The surface we are looking at belongs to a polyketide cyclase from Actinomycetes. On one side, a helical stretch offers leucines and a valine, bordered by arginines. On the other, strands and loops present phenylalanines, other greasy side chains and the accessible backbone of several glycines. A three-helix minibinder of 76 residues lies across both.

Here is the target: MAVRHHFIDAPPDAVWAALADGSRYADWVVGTKRILREDPQWPQVGAEIRFEFGAGPLTFSDRTVVRVCEPPERLELEIKARIFGTVRMAFSLTAWGEGTLVIADEHPLTGLGTGLQGPPAELVLNLRNRLMLRNLDAVVQDKRRSPAVRV

And here is the starting binder: SAEELLEFLQRIAERALDDGDDDGASDKITLVFLAADVFGGDPDDDDSYADTEEFIETMRELLSDEQFTRFQRLAA

The two are predicted to dock like this:
Amino acid sequence: MAVRHHFIDAPPDAVWAALADGSRYADWVVGTKRILREDPQWPQVGAEIRFEFGAGPLTFSDRTVVRVCEPPERLELEIKARIFGTVRMAFSLTAWGEGTLVIADEHPLTGLGTGLQGPPAELVLNLRNRLMLRNLDAVVQDKRRSPAVRV
Amino acid sequence: SAEELLEFLQRIAERALDDGDDDGASDKITLVFLAADVFGGDPDDDDSYADTEEFIETMRELLSDEQFTRFQRLAA
């Protein structure tokens, strides 16, 4: 289990807008190279994103499904990945001053195969969660920096 | 050993993340999962998700020459 806190200098609605924008999924979910298909209902419960996951030229097609969607406070996703089984990603957004405290929990549901279990699995998921939250912060700030007000 | 190789890759990924190399860190974190599939997968499954030759070529592409040399020594 990998749980991390990250403060984002943006209100909860702005952070939610980034999570709810499936077209940006590849920009913050670590290892995601491009979106193959986004259900138009994203991020409603049951909506899916299909994507290419990998490193360098080595990629796989996987999918993520929404399990909990309680805007603007809670989003829970299940990543169904061939190389490491099913992983739950849960986000909680809490107003903190004029910003948002994001709590992210990345948790394997089926284990990460026989080769990556216990402390090594927790370490790599922790590294992934650290990077994911930094990338999410960048997406949030990018969306705020480039609003429609610029003509 | 597989355990030593996975620990080596995790340290590389952690270093990249600490250095603020977010794109490099993304690939290296993902390499840990791929290595676990290739070297720690189910011995009864002849078809792992990642081909060993493709994985090694990916390692050569994504790691520095020094890191790749150390990988080769650990895998020997």
């Amino acid at each position: 289990m990998a749980v991390r806190h990250h403060f984002i200098d943006a209100p909860p609605d702005a952070v939610w807008a980034a999570l709810a924008d499936g077209s940006r999924y590849a920009d913050w979910v670590v290892g995601t190279k491009r979106i193959l298909r986004e259900d138009p209902q994203w991020p409603q419960v049951g909506a899916e994103i299909r994507f290419e996951f990998g490193a360098g030229p080595l990629t796989f097609s996987d999918r993520t499904v929404v399990r909990v969607c309680e805007p603007p406070e809670r989003l829970e996703l299940e990543i169904k990945a061939r190389i490491f089984g099913t992983v739950r990603m849960a986000f909680s957004l809490t107003a903190w001053g004029e910003g948002t405290l994001v709590i992210a929990d990345e948790h394997p549901l089926t284990g990460l195969g026989t080769g990556l279990q216990g402390p090594p699995a927790e370490l790599v998921l922790n590294l992934r969660n650290r990077l994911m939250l930094r990338n999410l912060d960048a997406v949030v700030q990018d969306k705020r920096r480039s609003p429609a007000v610029r003509v | 050993s597989a355990e030593e190789l996975l620990e080596f890759l995790q340290r590389i990924a952690e270093r990249a993340l600490d250095d603020g190399d977010d794109d490099g860190a993304s690939d290296k974190i993902t390499l840990v999962f791929l290595a676990a599939d290739v070297f720690g997968g189910d011995p009864d499954d002849d078809d792992s998700y990642a081909d060993t030759e493709e994985f090694i070529e990916t390692m050569r592409e994504l790691l520095s020459d020094e890191q790749f040399t150390r990988f080769q020594r650990l895998a020997a």

The binder's first helix runs along target L123 and L127, its second sets F33 and L34 into the hydrophobic middle, and its third reaches target P57 and L58. Each trial makes substitutions in the best binder so far, which we call the parent. Every structure here, and every verdict on whether binding rises, falls or holds, is computed rather than measured.

## Trial 1: D18I + D27S

Judged against the parent, D18I + D27S confers diminished predicted binding. Binder D18 forms a salt bridge with target R130, and binder D27 another with target K33. The isoleucine finds no lasting partner, and the serine only grazes target A55. Losing two charge pairs at once is a plausible cause, though we cannot divide the cost between them.

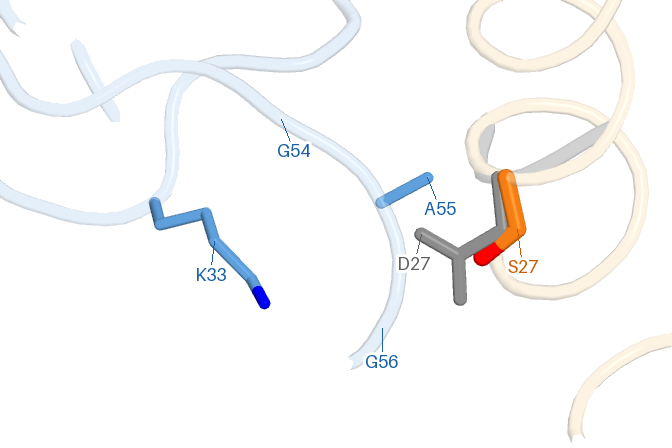
D27S beside target K33 and A55, with the old side chain gray, the new one orange and target residues blue. Only one of the repeated predictions is pictured each time, with dashes for its possible hydrogen bonds; only those that persist from model to model count as bonds in the text.

## Trial 2: L6Y + S26L

Versus the parent, L6Y + S26L is predicted to bind far worse. In the parent, L6 on the first helix just brushes target G115 and L116, while S26 on the second hydrogen-bonds to the backbone of target G31. A leucine side chain cannot make that bond. The variant cannot be placed reliably on the target, however, so this explanation is only an inference.

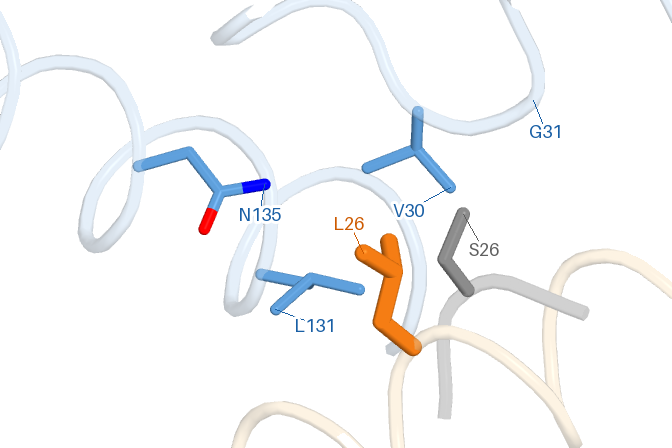
S26L, overlaid on the parent's pose, near target V30, G31 and L131.

## Trial 3: E14L + G40A

For the binder carrying E14L + G40A, modelled association is strongly disfavored relative to the parent. Binder E14 rests against target L127, and the backbone of binder G40 hydrogen-bonds to target T114. Glycine allows backbone shapes that alanine resists, which may matter at the end of the second helix, but no trustworthy complex emerges to tell us.

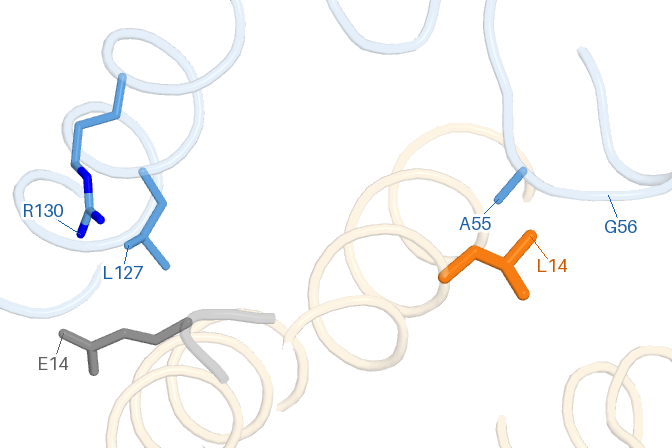
E14L, superimposed on the parent's pose, with target L127 and R130.

## Trial 4: A25P + F33W

All told, the A25P + F33W variant is expected to bind far more weakly. Binder F33 nestles among target I83, F84, L116, V124, L125 and R128, whereas binder A25 hardly reaches target L131. Tryptophan may be too large for that pocket, and proline may distort the helix that carries it. With the variant's placement uncertain, either could be responsible.

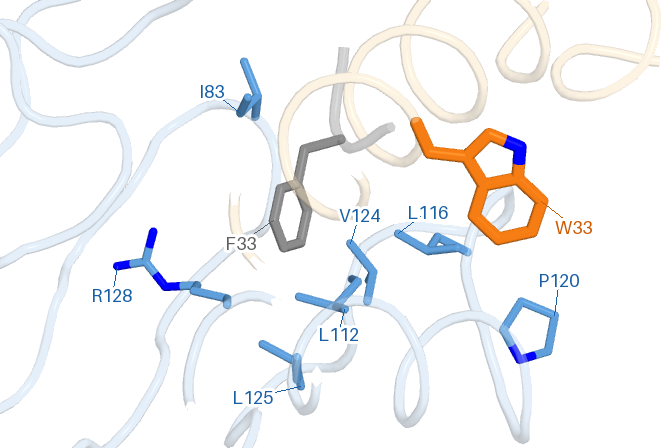
F33W, laid onto the parent's pose, among target I83, L116, V124 and R128.

## Trial 5: S26L + Y49E

With S26L + Y49E, we get a large predicted regression from the parent. Again the serine that bonds to target G31 goes. Binder Y49, in a loop, leans on target R82 and I83 and hydrogen-bonds to the arginine's backbone. Glutamate might seem a natural partner for arginine, but it gives up the ring's packing surface. No dependable pose results, and we still have not seen S26L alone.

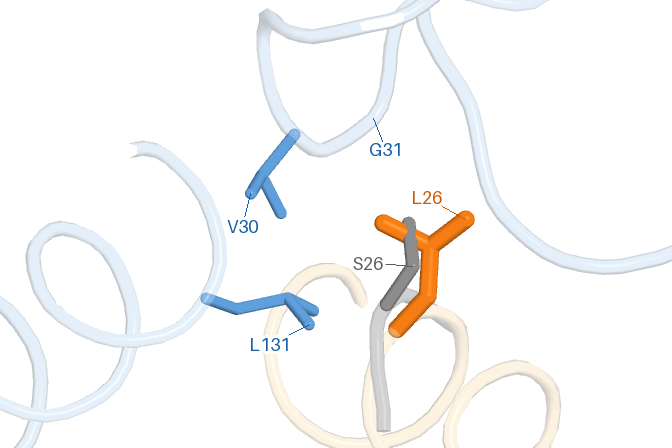
S26L alongside target V30, G31 and L131.

## Trial 6: D37E + E61P

The D37E + E61P change seems to help predicted binding. Binder D37 has no stable contact, and the longer glutamate just reaches target I83. On the third helix, proline gives up the contact that E61 makes with target P57, yet binder T58 now meets that residue, and binder F55 and M59 meet target L58.

Perhaps the third helix settles differently, outweighing some lost packing on target A55 and R82. We cannot credit either substitution alone, and both go forward into the new parent.

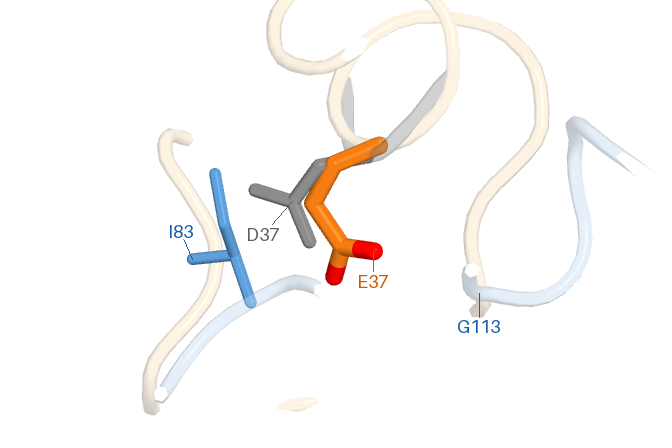
D37E with target I83 and G113.

## Trial 7: Q10V + F33E

Judged against this new parent, Q10V + F33E confers sharply diminished binding in the prediction. Valine keeps the contact with target L123 but drops glutamine's hydrogen bond to the backbone of target P120. Glutamate gains a salt bridge to target R128 while losing the ring's contacts with target L112, L116 and L125. A charge pair is probably poor compensation for putting a carboxylate in such oily surroundings.

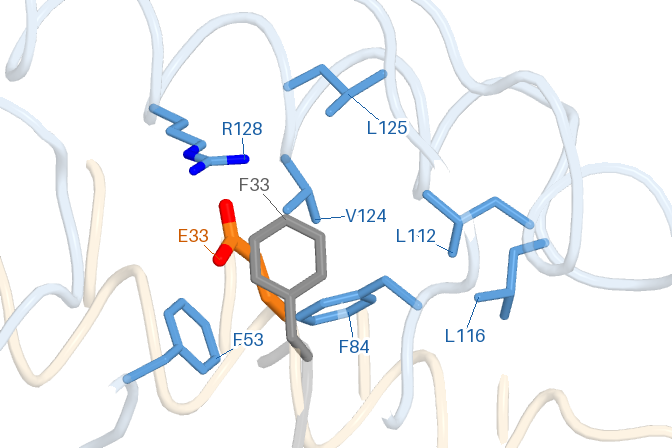
F33E amid target F84, L116, V124 and R128.

## Trial 8: A25Q + A36E

Versus the parent, A25Q + A36E is computed to bind much worse. Both alanines sit on the binder's second helix, A25 at the fringe of target L131 and A36 against target L116. Glutamate would bring bulk and charge to a small nonpolar contact. That is a reasonable suspicion, although we have no reliable structure of the variant complex.

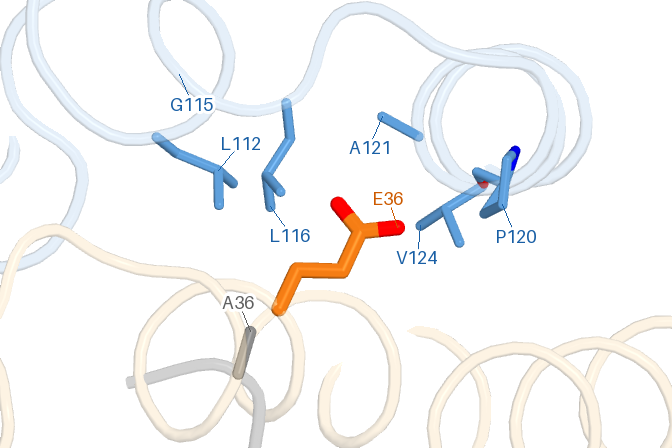
A36E near target G115, L116 and A121.

## Trial 9: L17Q + A36I

For the binder carrying L17Q + A36I, predicted association is heavily disfavored relative to the parent. Binder L17 lies against target L127, R130, L131 and R134, a reminder that arginine's long stem can serve as a packing surface. Glutamine presumably suits that patch less well, and isoleucine may crowd target L116. Where the variant would sit remains unresolved.

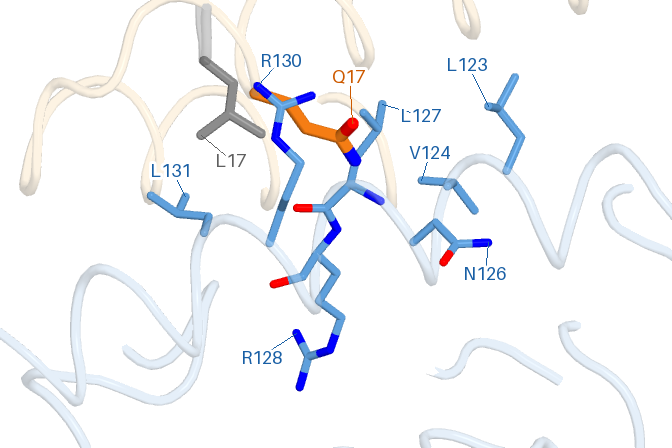
L17Q, placed on the parent's pose, with target L127, R130 and L131.

## Trial 10: A36G + F55Y

All told, the A36G + F55Y variant is predicted to bind much more weakly than the parent. Glycine removes the methyl group that touches target L116, and it also tends to loosen helices. Tyrosine adds a hydroxyl to the third-helix ring that meets target L58. Either could spoil a nonpolar contact, and there is no convincing pose to help us choose.

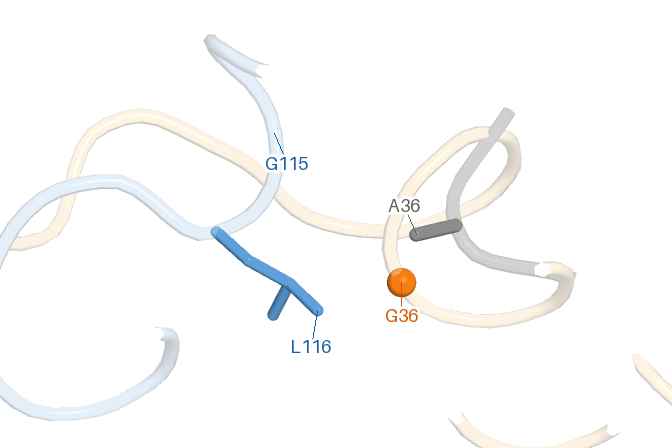
A36G next to target G115 and L116.

## Trial 11: L34M + A36Y

With L34M + A36Y, the computed result is a steep regression from the parent. Methionine keeps leucine's contacts with target L58 and I83 but loses target F60. Tyrosine touches target L116 and A121, while binder V32 and F33 both lose that leucine, and binder G40 loses its bond to target T114. It looks as though the large ring wedges its neighbors away from the target loop.

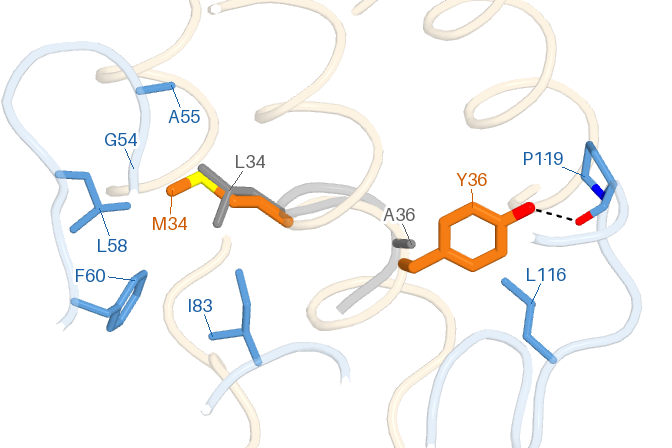
A36Y and L34M with target L58, F60, I83 and L116.

## Trial 12: T30F + F33L

The T30F + F33L change seems to hurt modelled binding. Phenylalanine at binder position 30 keeps threonine's contacts and adds target F60 and F84. Meanwhile, the smaller leucine at 33 no longer reaches target L116, L125 or R128, and binder L34 loses target I83. Apparently a ring one turn along the helix does not make up for the ring removed.

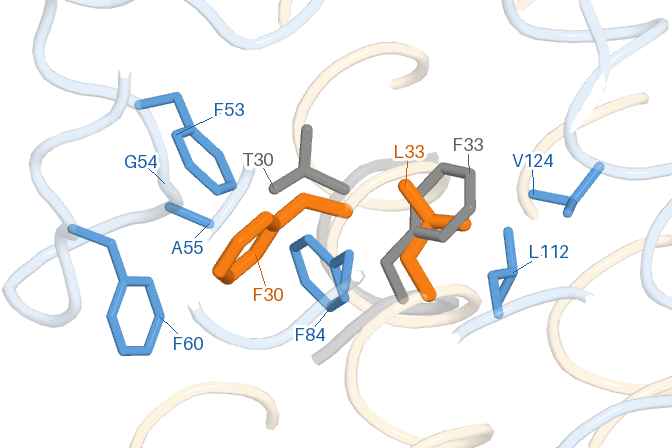
F33L and T30F among target F53, F60, F84 and V124.

## Trial 13: S26H + L34E

Judged against the parent, S26H + L34E confers greatly diminished predicted binding. Histidine preserves the bond to target G31 and adds contact with target V30. Glutamate abandons leucine's partners, target L58, F60 and I83, for target G54 and a hydrogen bond to the backbone of target A55. Leaving that hydrophobic cluster is the likelier cost, although other contacts shift too.

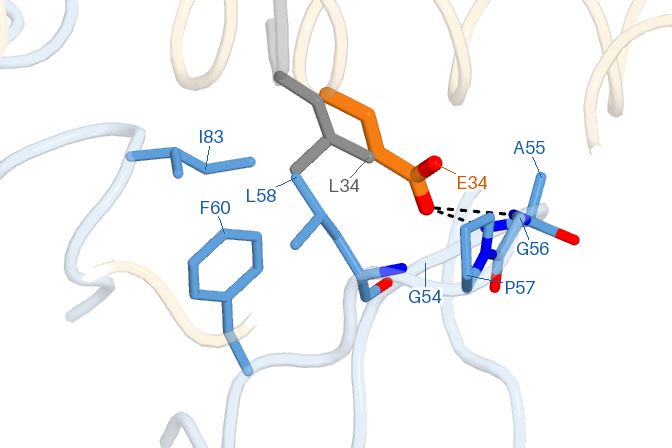
L34E beside target A55, L58, F60 and I83.

## Trial 14: D27I + T30L

Versus the parent, D27I + T30L is expected to bind far worse. Isoleucine removes the charge that pairs with target K33. Binder T30 lies over target F53, G54 and A55, close to the strand's backbone, where leucine may fit awkwardly. No clear binding arrangement emerges, so contacts cannot settle the cause.

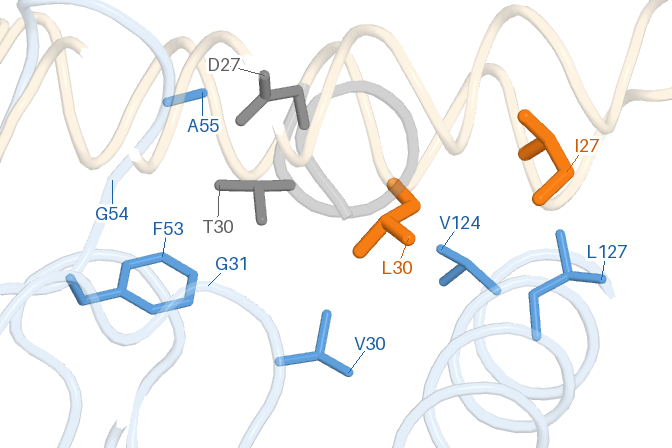
T30L and D27I, overlaid on the parent's pose, near target F53, G54 and A55.

## Trial 15: Q10L + L34F

For the binder carrying Q10L + L34F, predicted association is favored over the parent. Leucine trades glutamine's hydrogen bond for broader packing across target P120, L123 and V124. Phenylalanine at 34 retains target L58, F60 and I83 and extends to target F53 and G54.

Fuller hydrophobic coverage plausibly explains the gain, though neither substitution is tested alone. It comes even as binder S26 and D27 lose their polar links to target G31 and K33, so those links appear dispensable here. Both substitutions join the parent.

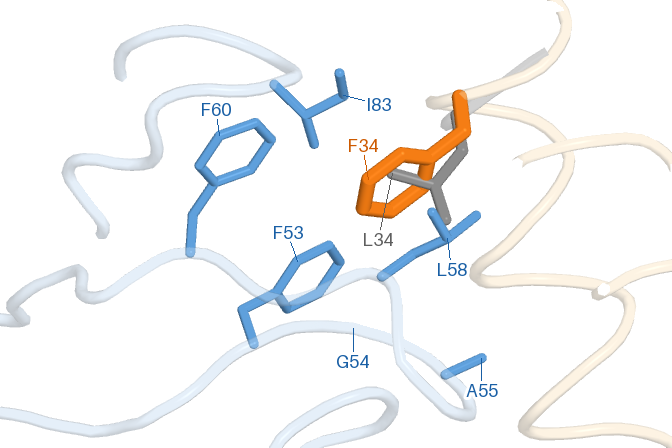
L34F against target F53, G54, L58, F60 and I83.

## Trial 16: T30V + A36L

All told, the T30V + A36L variant is computed to bind far more weakly than the updated parent. Valine, shaped like threonine but lacking its hydroxyl, exchanges target G31 for A55. Leucine at 36 leaves target G115 and L116 for A121. Binder F33 also loses target I83, and binder F34 loses target F53, suggesting that the pair disturbs the seating of both rings.

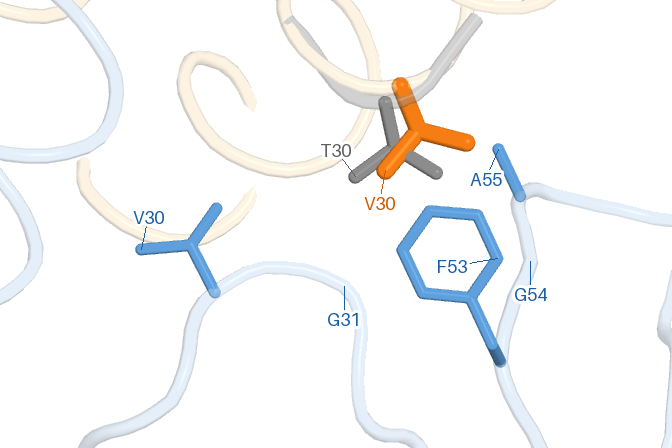
T30V with target G31, F53, G54 and A55.

## Trial 17: L10V + A36L

With L10V + A36L, we see a major predicted regression from the parent. The shorter valine falls short of target V124. Leucine at 36 now touches target L112 and L116, while binder F33 loses target I83 and L116. Crowding may again be at work, but the lost reach at position 10 could contribute too.

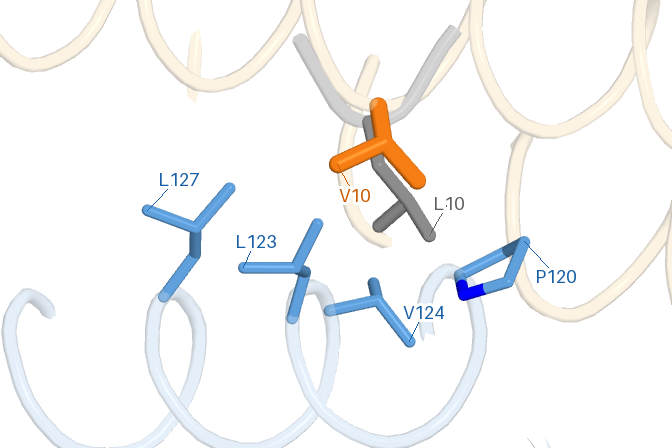
L10V near target P120, L123 and V124.

## What the target wants

The best design carries D37E + E61P from trial 6 and Q10L + L34F from trial 15. It is predicted to bind far better than the starting binder, and its interface is modelled with confidence.

Here is its sequence: SAEELLEFLLRIAERALDDGDDDGASDKITLVFFAAEVFGGDPDDDDSYADTEEFIETMRPLLSDEQFTRFQRLAA

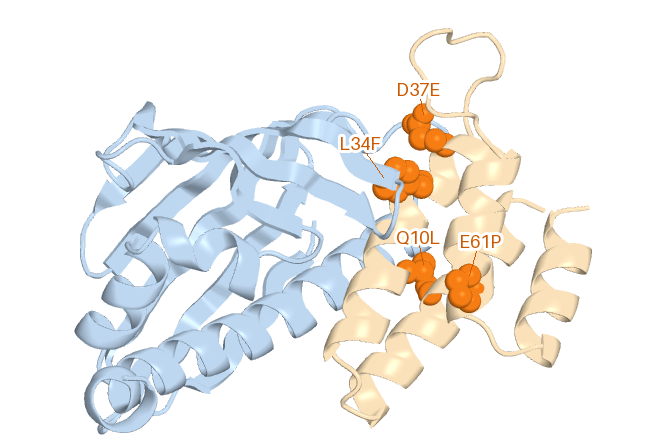
The whole final complex, with the target pale blue, the binder pale orange and side chains that differ from the start as orange spheres.

The predictions favor a hydrophobic center built on two binder phenylalanines: F33 between target F84, L116 and V124, and F34 against target F53, L58 and F60. Beside them, aliphatic binder residues L10, L17 and I29 cover the target's helical face, while binder D18 and D22 supply acids for target R130 and R134 at the rim. Binder E37 and P61 are favored as a pair, for less certain reasons.

They also favor keeping small side chains where the binder's second helix seems to lie close: serine at 26, threonine at 30 and especially alanine at 36. Every variant that replaces that alanine, whether with something larger or with glycine, fares far worse, though always in company with another substitution. With the same caution, the predictions argue against putting acids at 33 or 34, resizing the side chain at 33, or making 17 polar. Above all, they discourage a new contact that comes at the expense of the packing around the two central rings.